Side-chain substitutions in a nanobody modelled against an ArsR family regulator

The starting design was a 122-residue nanobody, modelled with its three binding loops (CDR1 to CDR3) against a largely helical surface of an ArsR family transcriptional regulator from Betaproteobacteria. All structures and binding effects described here were computed rather than measured.

Target sequence: MKYVDVTRAILEALAAVHPRGIHAEALAALVSCEEPALRKELWLLKETGAVERSGATEVCITNAAMRTLRRSPPQT

Starting nanobody: QVQLVESGGGLVQAGGSLRLSCAASGRTSSINVMGWFRQAPGKERDIVAAIAARRPSTYYADSVKGRFTISRDNAKNTVYLQMNSLKPEDTAVYYCNAIQFGYYGGELYQSWGQGTQVTVSS

The predicted pose of the binder on its target:
Amino acid sequence: MKYVDVTRAILEALAAVHPRGIHAEALAALVSCEEPALRKELWLLKETGAVERSGATEVCITNAAMRTLRRSPPQT
Amino acid sequence: QVQLVESGGGLVQAGGSLRLSCAASGRTSSINVMGWFRQAPGKERDIVAAIAARRPSTYYADSVKGRFTISRDNAKNTVYLQMNSLKPEDTAVYYCNAIQFGYYGGELYQSWGQGTQVTVSS
């Protein structure tokens, strides 16, 4: 079940540049993800409300997803 | 939270058709995406198709594009996978999946059905 790890890596990369976006091809290189797998992950993140398009070729993390990423998981 | 029940699997000859159903119950208003994955013996579970809960947006694996169609009936909280032109390589256990985002700490929450066997004979 590797797509969960790729999903998190995408969100963290986008969070690092928030509120700016990242071009999809640059994002693929940053997370070491093949294009078909990245296309699937970005579709999922868009439809779950975690990312949105920014201009023609960029994606950015939403404010809602930023709030959830900043929360620490339960430690115990 | 969300329970998923698949049905519609079975044995079919190559070139045939099957329609899978996945009924969701429980906290279904929080579902953002529903979809189908499949797993053949000795292989990893791979996505087949997915559909957004509230938008006319779908995703298909390249291997099924043009042959499979995902759809939903919101009144029944049910997603369907129409599988046409079936091939022996489509043989797998098909799992329904529901995905939610953002409810708790940014973690994706996934629910899975128990799977339904699809066998396509030559």
């Amino acid at each position: 079940m590797k797509y969960v790890d790729v999903t998190r890596a995408i969100l963290e990369a986008l969070a690092a540049v928030h509120p700016r976006g990242i071009h999809a091809e640059a994002l693929a290189a940053l997370v070491s993800c093949e294009e078909p797998a990245l296309r699937k992950e970005l579709w999922l993140l868009k439809e779950t409300g975690a990312v949105e398009r920014s201009g023609a070729t960029e994606v950015c993390i939403t404010n809602a997803a930023m709030r959830t990423l900043r929360r620490s998981p339960p430690q115990t | 939270q969300v329970q998923l029940v698949e049905s519609g699997g079975g044995l079919v000859q190559a070139g045939g058709s099957l329609r899978l159903s996945c009924a969701a119950s429980g906290r279904t208003s929080s579902i953002n995406v529903m979809g189908w994955f499949r797993q053949a013996p000795g292989k990893e579970r791979d996505i087949v198709a997915a559909i957004a809960a509230r938008r006319p947006s779908t995703y298909y694996a390249d291997s099924v594009k043009g042959r499979f169609t995902i759809s939903r009936d919101n009144a029944k909280n049910t997603v369907y996978l129409q599988m046409n032109s079936l091939k022996p390589e489509d043989t797998a256990v098909y799992y329904c999946n529901a995905i939610q985002f953002g409810y708790y700490g940014g973690e994706l929450y996934q629910s899975w059905g128990q799977g339904t066997q699809v066998t396509v004979s030559s």

Residues are numbered sequentially along each chain, not by an antibody scheme. The binder's CDR1, CDR2 and nearby framework covered the target helix bearing Trp43, with salt bridges from binder Arg55 to target Glu47 and from binder Asp62 to target Arg39. CDR3 reached further across, setting Phe101 against the target's Thr48, Ala50 and Ala65. Each variant was built from, and compared with, the best design so far, called the template. All substitutions were in the binder.

The first variant carried Tyr103Phe, at a CDR3 residue with no steady target contact. Binding was predicted to suffer, and the template was retained. The variant could not be placed on the target with confidence, a result that the tyrosine's contacts did not explain.

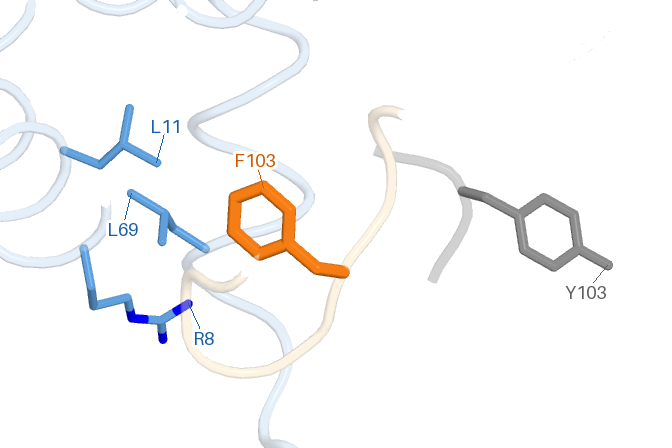
Tyr103Phe, laid onto the template's pose near target Arg8, Leu11 and Leu69, with the old side chain gray, the new one orange and target residues blue. Each close-up shows one of several predicted models, with close polar atoms joined by dashes; a bond that most other predictions lack is treated as absent in the text.

Gly105Thr and Leu108Gln were made together in CDR3, where the glycine had grazed target Arg8, Thr68 and Arg71 and the leucine had rested on target Thr7. For this binder, the modelled association was strongly favored over the template's, and it became the new template. Thr105 lay against target Thr68 and Ser72, while Gln108 had no steady partner. Binder Tyr104 gained target Leu11, Ala50 and Leu69, although binder Ile99 and Phe101 lost their packing with target Leu44 and Thr48, respectively. The pair may have reshaped the loop so that Tyr104 settled among hydrophobic side chains, but this variant could not divide the credit.

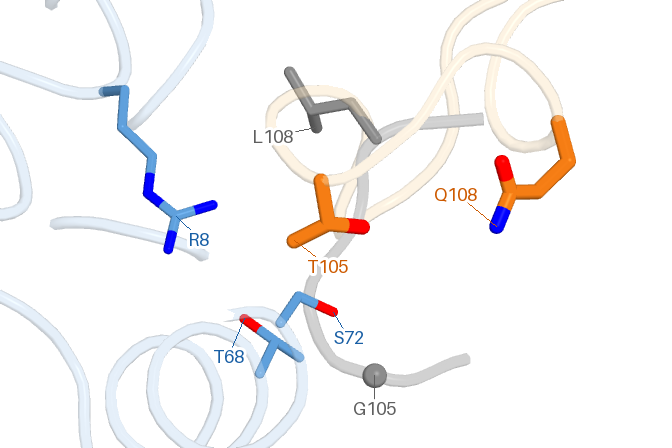
Gly105Thr and Leu108Gln with target Arg8, Thr68 and Ser72, the earlier binder laid onto the variant's pose.

Phe101Tyr added a hydroxyl to a CDR3 ring that now nestled against target Gly49, Ala50, Ala64, Ala65 and Thr68. Following this substitution, predicted binding was greatly reduced. The tyrosine kept no steady contact, and binder Tyr104 lost target Leu69. A patch made mostly of glycine and alanine probably offered the hydroxyl neither room nor a hydrogen-bonding partner.

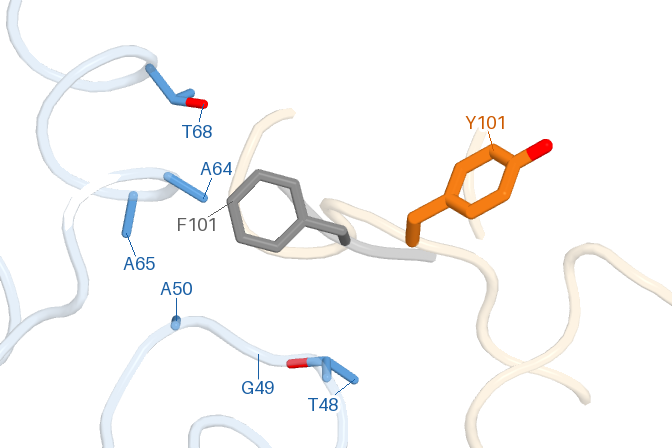
Phe101Tyr with target Thr48, Gly49, Ala50, Ala64, Ala65 and Thr68.

Thr58Leu in CDR2 was combined with Gln110Glu in CDR3. The threonine had brushed target Trp43, and the glutamine had hydrogen-bonded to target Tyr3. The resulting binder was expected to grip the target far less firmly than the template. Leu58 formed a backbone hydrogen bond to Trp43, but Glu110 only skimmed Tyr3, and binder Trp112 lost target Met1. The added charge or the larger residue at 58 could have been responsible.

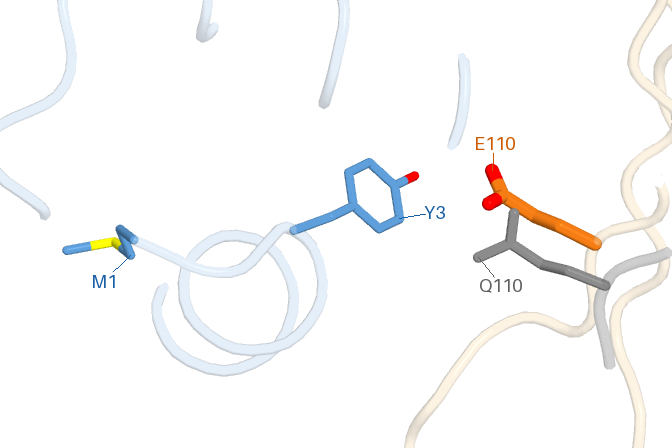
Gln110Glu with target Met1 and Tyr3.

The next variant paired Tyr59Val in CDR2 with Ile99Trp in CDR3. The tyrosine had spanned target Arg39, Lys40 and Trp43, whereas the isoleucine had lightly touched target Leu44 and Thr48. In the prediction, binding suffered severely. Val59 no longer reached Arg39, and although Trp99 met Leu44, binder Phe101 lost target Gly49, Ala50 and Ala65. The bulky indole may have levered CDR3 out of place, or the valine may have covered too little surface.

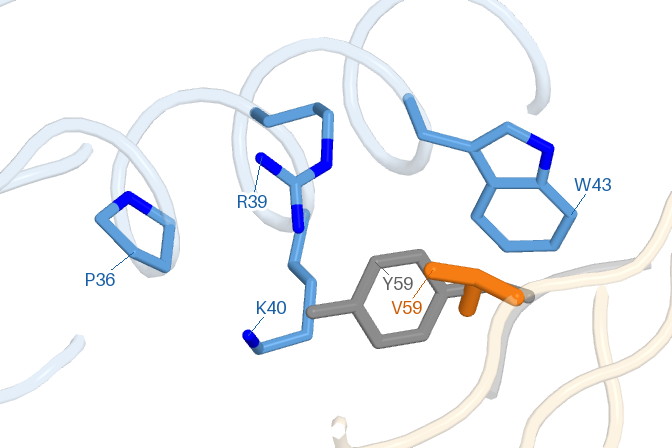
Tyr59Val with target Pro36, Arg39, Lys40 and Trp43.

Val33Thr altered a CDR1 residue lying against target Trp43 and Glu47, and the accompanying Ile51Glu altered a CDR2 residue at the margin of Trp43. The computed association was strongly disfavored relative to the template, and no reliable pose emerged. Both substitutions put polar groups in place of hydrocarbon. Since position 51 usually faces into a nanobody's body, a charge there may also have disturbed the loop.

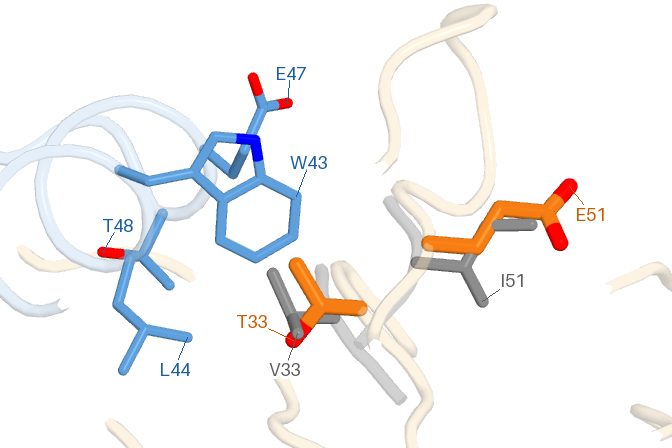
Val33Thr and Ile51Glu with target Trp43, Leu44, Glu47 and Thr48.

Tyr103Phe was then made in the current template, where the tyrosine contacted target Thr7, Leu45 and Thr48. Following the substitution, modelled binding was sharply reduced. The pose shifted, and Phe103 moved onto target Gly49 and Ala64, both of which binder Phe101 lost, along with target Ala50. Without its hydroxyl, the ring may have been drawn toward its neighbor's nonpolar site. Such competition would not necessarily account for the earlier result with this substitution.

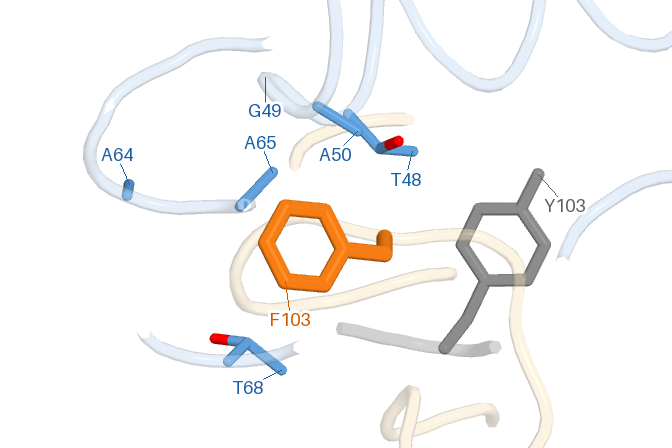
Tyr103Phe with target Thr48, Gly49, Ala50, Ala64, Ala65 and Thr68, the template laid onto the variant's pose.

Val33Asn and Ile51Leu revisited the valine that lay on target Trp43 and Glu47 and the isoleucine at the edge of Trp43. They yielded a binder predicted to hold the target much less firmly, with no dependable placement. A polar amide seemed a poor substitute for valine against an indole ring, though the altered branching at 51 could also have contributed.

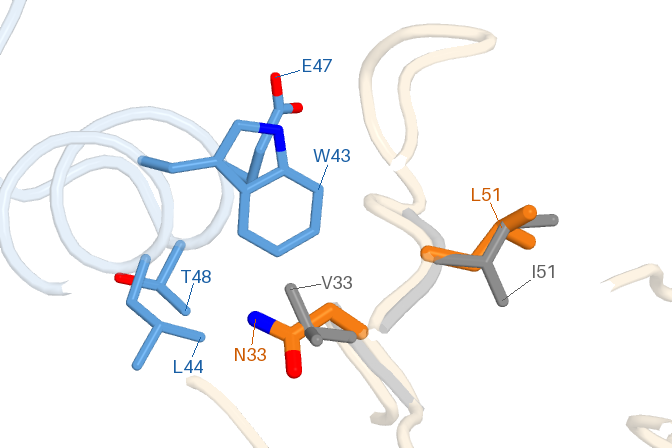
Val33Asn and Ile51Leu, laid onto the template's pose near target Trp43, Leu44, Glu47 and Thr48.

Gln108Leu restored the starting residue at a position that now lacked steady target contact. Predicted binding suffered heavily, and the pose became uncertain. Thr105 was therefore insufficient for the earlier gain without Gln108. Direct contacts did not explain why, but the glutamine may have supported the loop's shape or favored facing solvent.

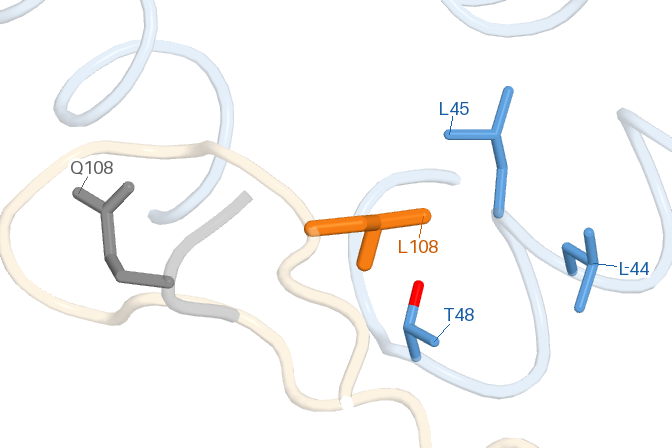
Gln108Leu, laid onto the template's pose near target Leu44, Leu45 and Thr48.

Val33Ile was combined with Tyr103Phe, changing the binder's contacts with target Trp43 and Glu47 and with target Thr7, Leu45 and Thr48, respectively. For the binder carrying both, the expected association was far weaker than the template's. In a shifted pose, Ile33 added Leu44 and Thr48, while Phe103 met target Ala50, Ala65 and Thr68 and made a backbone-to-backbone hydrogen bond with Thr48. Binder Phe101 again lost target Gly49 and Ala50. Because Tyr103Phe alone had caused a similar displacement, the effect of Ile33 remained unknown.

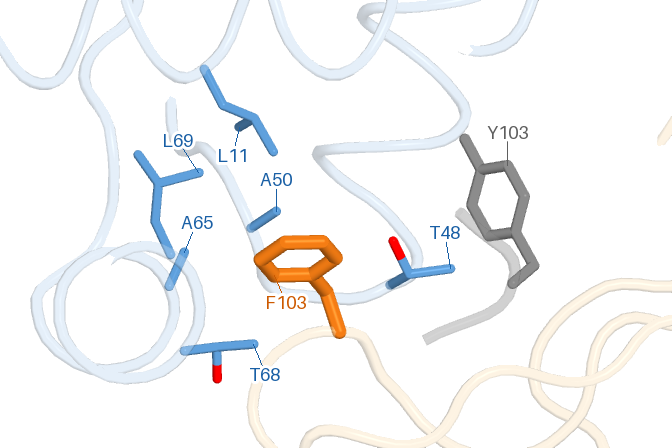
Tyr103Phe with target Leu11, Thr48, Ala50, Ala65, Thr68 and Leu69, the template laid onto the variant's pose.

Asn32Lys lengthened a CDR1 residue that rested against target Thr48. Following this change, predicted binding was enhanced, and the variant became the template. Lys32 kept the Thr48 contact, while binder Gln110 lost its hydrogen bond to target Tyr3 and binder Trp112 left target Met1. The positive charge may have complemented nearby target Glu47, but no salt bridge appeared, so the contacts alone did not account for the gain.

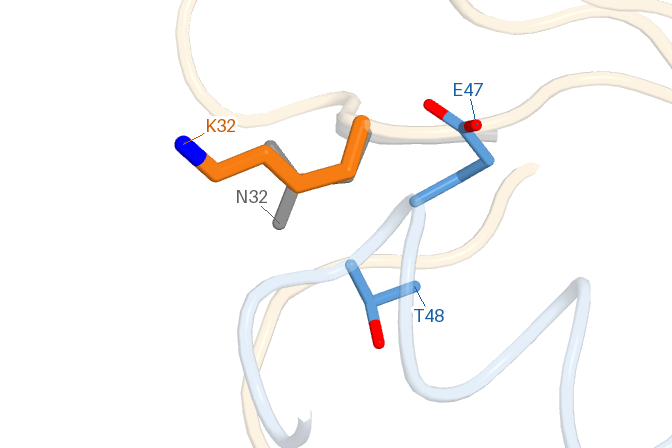
Asn32Lys with target Glu47 and Thr48.

Val33Arg placed a positive charge at the adjacent position, where the valine met target Trp43 and Glu47. This binder was modelled to grip far less firmly than the template and found no convincing pose. Despite the neighboring glutamate, the site probably needed a compact nonpolar group, a reading consistent with the earlier paired substitutions.

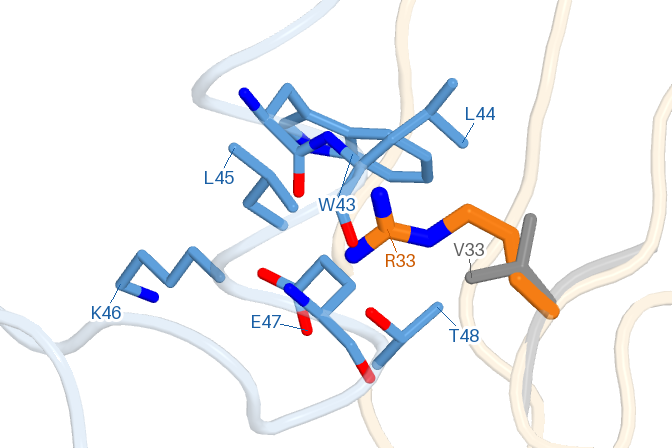
Val33Arg, laid onto the template's pose near target Trp43, Leu44, Leu45, Lys46, Glu47 and Thr48.

Ala50Trp and Ile51Leu were made in CDR2, where the alanine sat against target Trp43 and the isoleucine scarcely reached it. Computed binding suffered greatly. Trp50 touched target Lys40, Trp43 and Leu44, and Leu51 remained peripheral. However, binder Lys32, Val33 and Phe101 lost target Thr48, Glu47 and Gly49, respectively. The large ring may have wedged the surfaces apart, although its effect was not separated from that of Leu51.

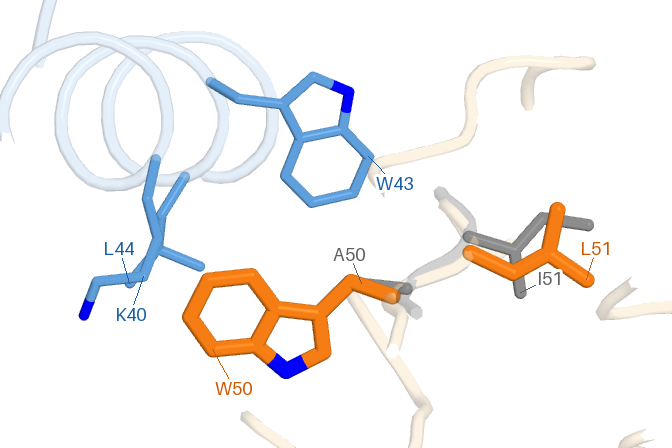
Ala50Trp and Ile51Leu with target Lys40, Trp43 and Leu44.

Val33Ser, at the contact with target Trp43 and Glu47, was paired with Tyr104Gly in CDR3. The tyrosine had touched target Thr7, Leu11, Leu45, Ala50 and Thr68, also hydrogen-bonding to Thr68. The predicted association was heavily disfavored, and the binder could not be positioned reliably. Removing so well-embedded a ring was a plausible cause, but the serine also gave up nonpolar surface.

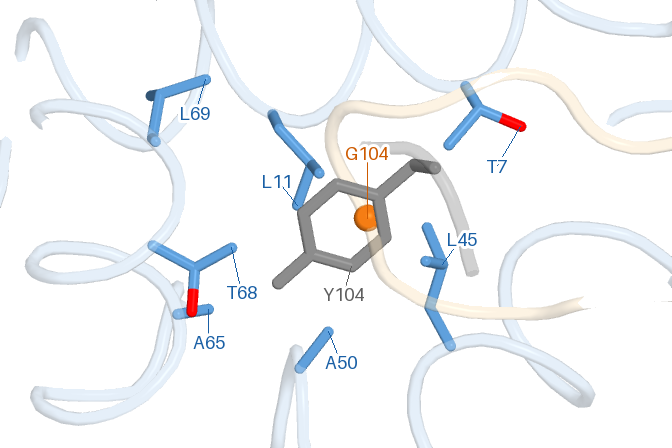
Tyr104Gly with target Thr7, Leu11, Leu45, Ala50, Ala65, Thr68 and Leu69.

Ser57Trp and Tyr59Met changed two CDR2 residues. The serine had hydrogen-bonded to target Trp43 and Glu47, and the tyrosine had covered target Arg39, Lys40 and Trp43. Following these substitutions, expected binding was much reduced, with no trustworthy pose. Tryptophan probably could not reproduce the serine's close hydrogen bonds, and methionine lacked the tyrosine's flat face. Either loss might have sufficed.

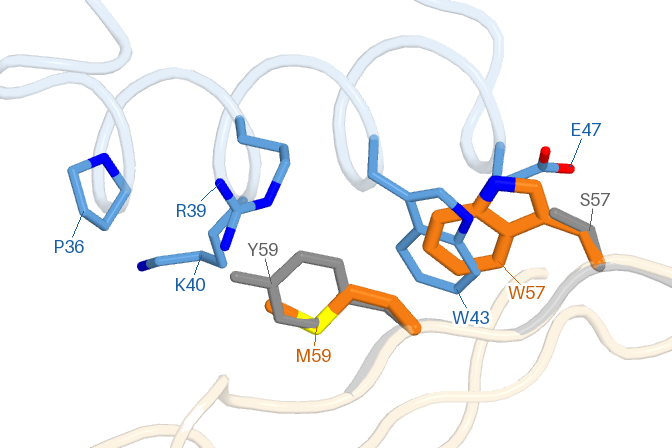
Ser57Trp and Tyr59Met, laid onto the template's pose near target Pro36, Arg39, Lys40, Trp43 and Glu47.

Ala50Ser added a hydroxyl to the binder's methyl group facing target Trp43. It yielded a binder predicted to hold the target far less firmly. Ser50 still touched Trp43, but binder Phe101 lost target Ala50 and Thr68, and binder Tyr104 lost target Leu45. Burying a polar group may have unsettled the fit. Together with the tryptophan variant, this suggested a site suited to a small, nonpolar residue.

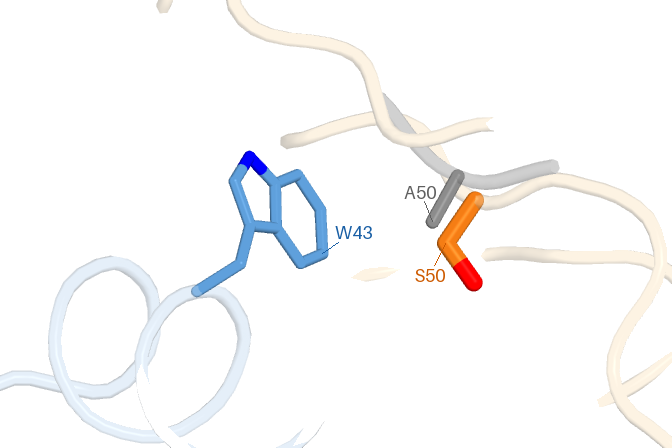
Ala50Ser with target Trp43.

The best design overall carried Asn32Lys, Gly105Thr and Leu108Gln. It was predicted to bind far better than the starting design, with moderate confidence in the modelled interface.

Final nanobody: QVQLVESGGGLVQAGGSLRLSCAASGRTSSIKVMGWFRQAPGKERDIVAAIAARRPSTYYADSVKGRFTISRDNAKNTVYLQMNSLKPEDTAVYYCNAIQFGYYTGEQYQSWGQGTQVTVSS

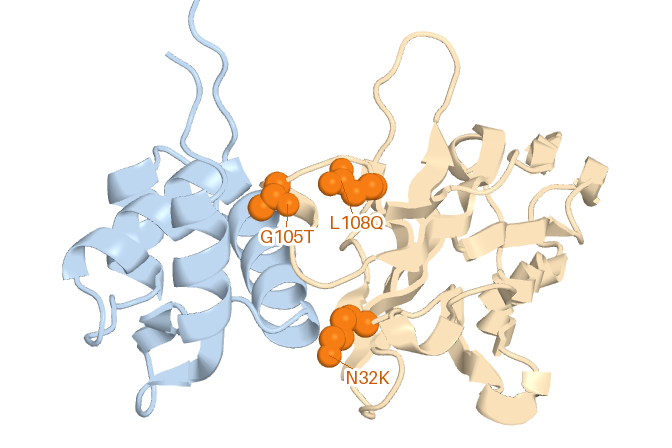
The whole final complex, with the target pale blue, the binder pale orange and side chains differing from the start shown as orange spheres.

The predictions favored a binder that engaged two neighboring patches. Around target Trp43 and Glu47, they favored compact nonpolar residues at binder positions 33 and 50, and lysine over asparagine at 32, beside target Thr48. Binder Ser57 supplied hydrogen bonds and Tyr59 a broad ring, though neither was varied alone, and the salt bridges from binder Arg55 and Asp62 went untested.

On the patch that included target Leu11, Leu45, Ala50 and Thr68, the predictions favored three CDR3 rings: phenylalanine at 101, tyrosine at 103 and, on less direct evidence, tyrosine at 104. These were best accompanied by Thr105 together with Gln108, even though the glutamine made no steady contact. The changes to avoid were a hydroxyl added at binder position 50 or 101, the hydroxyl removed at 103, arginine at 33 and a return to leucine at 108. Larger side chains that gained local contacts also warranted caution, since the variants carrying them often loosened Phe101 from its site.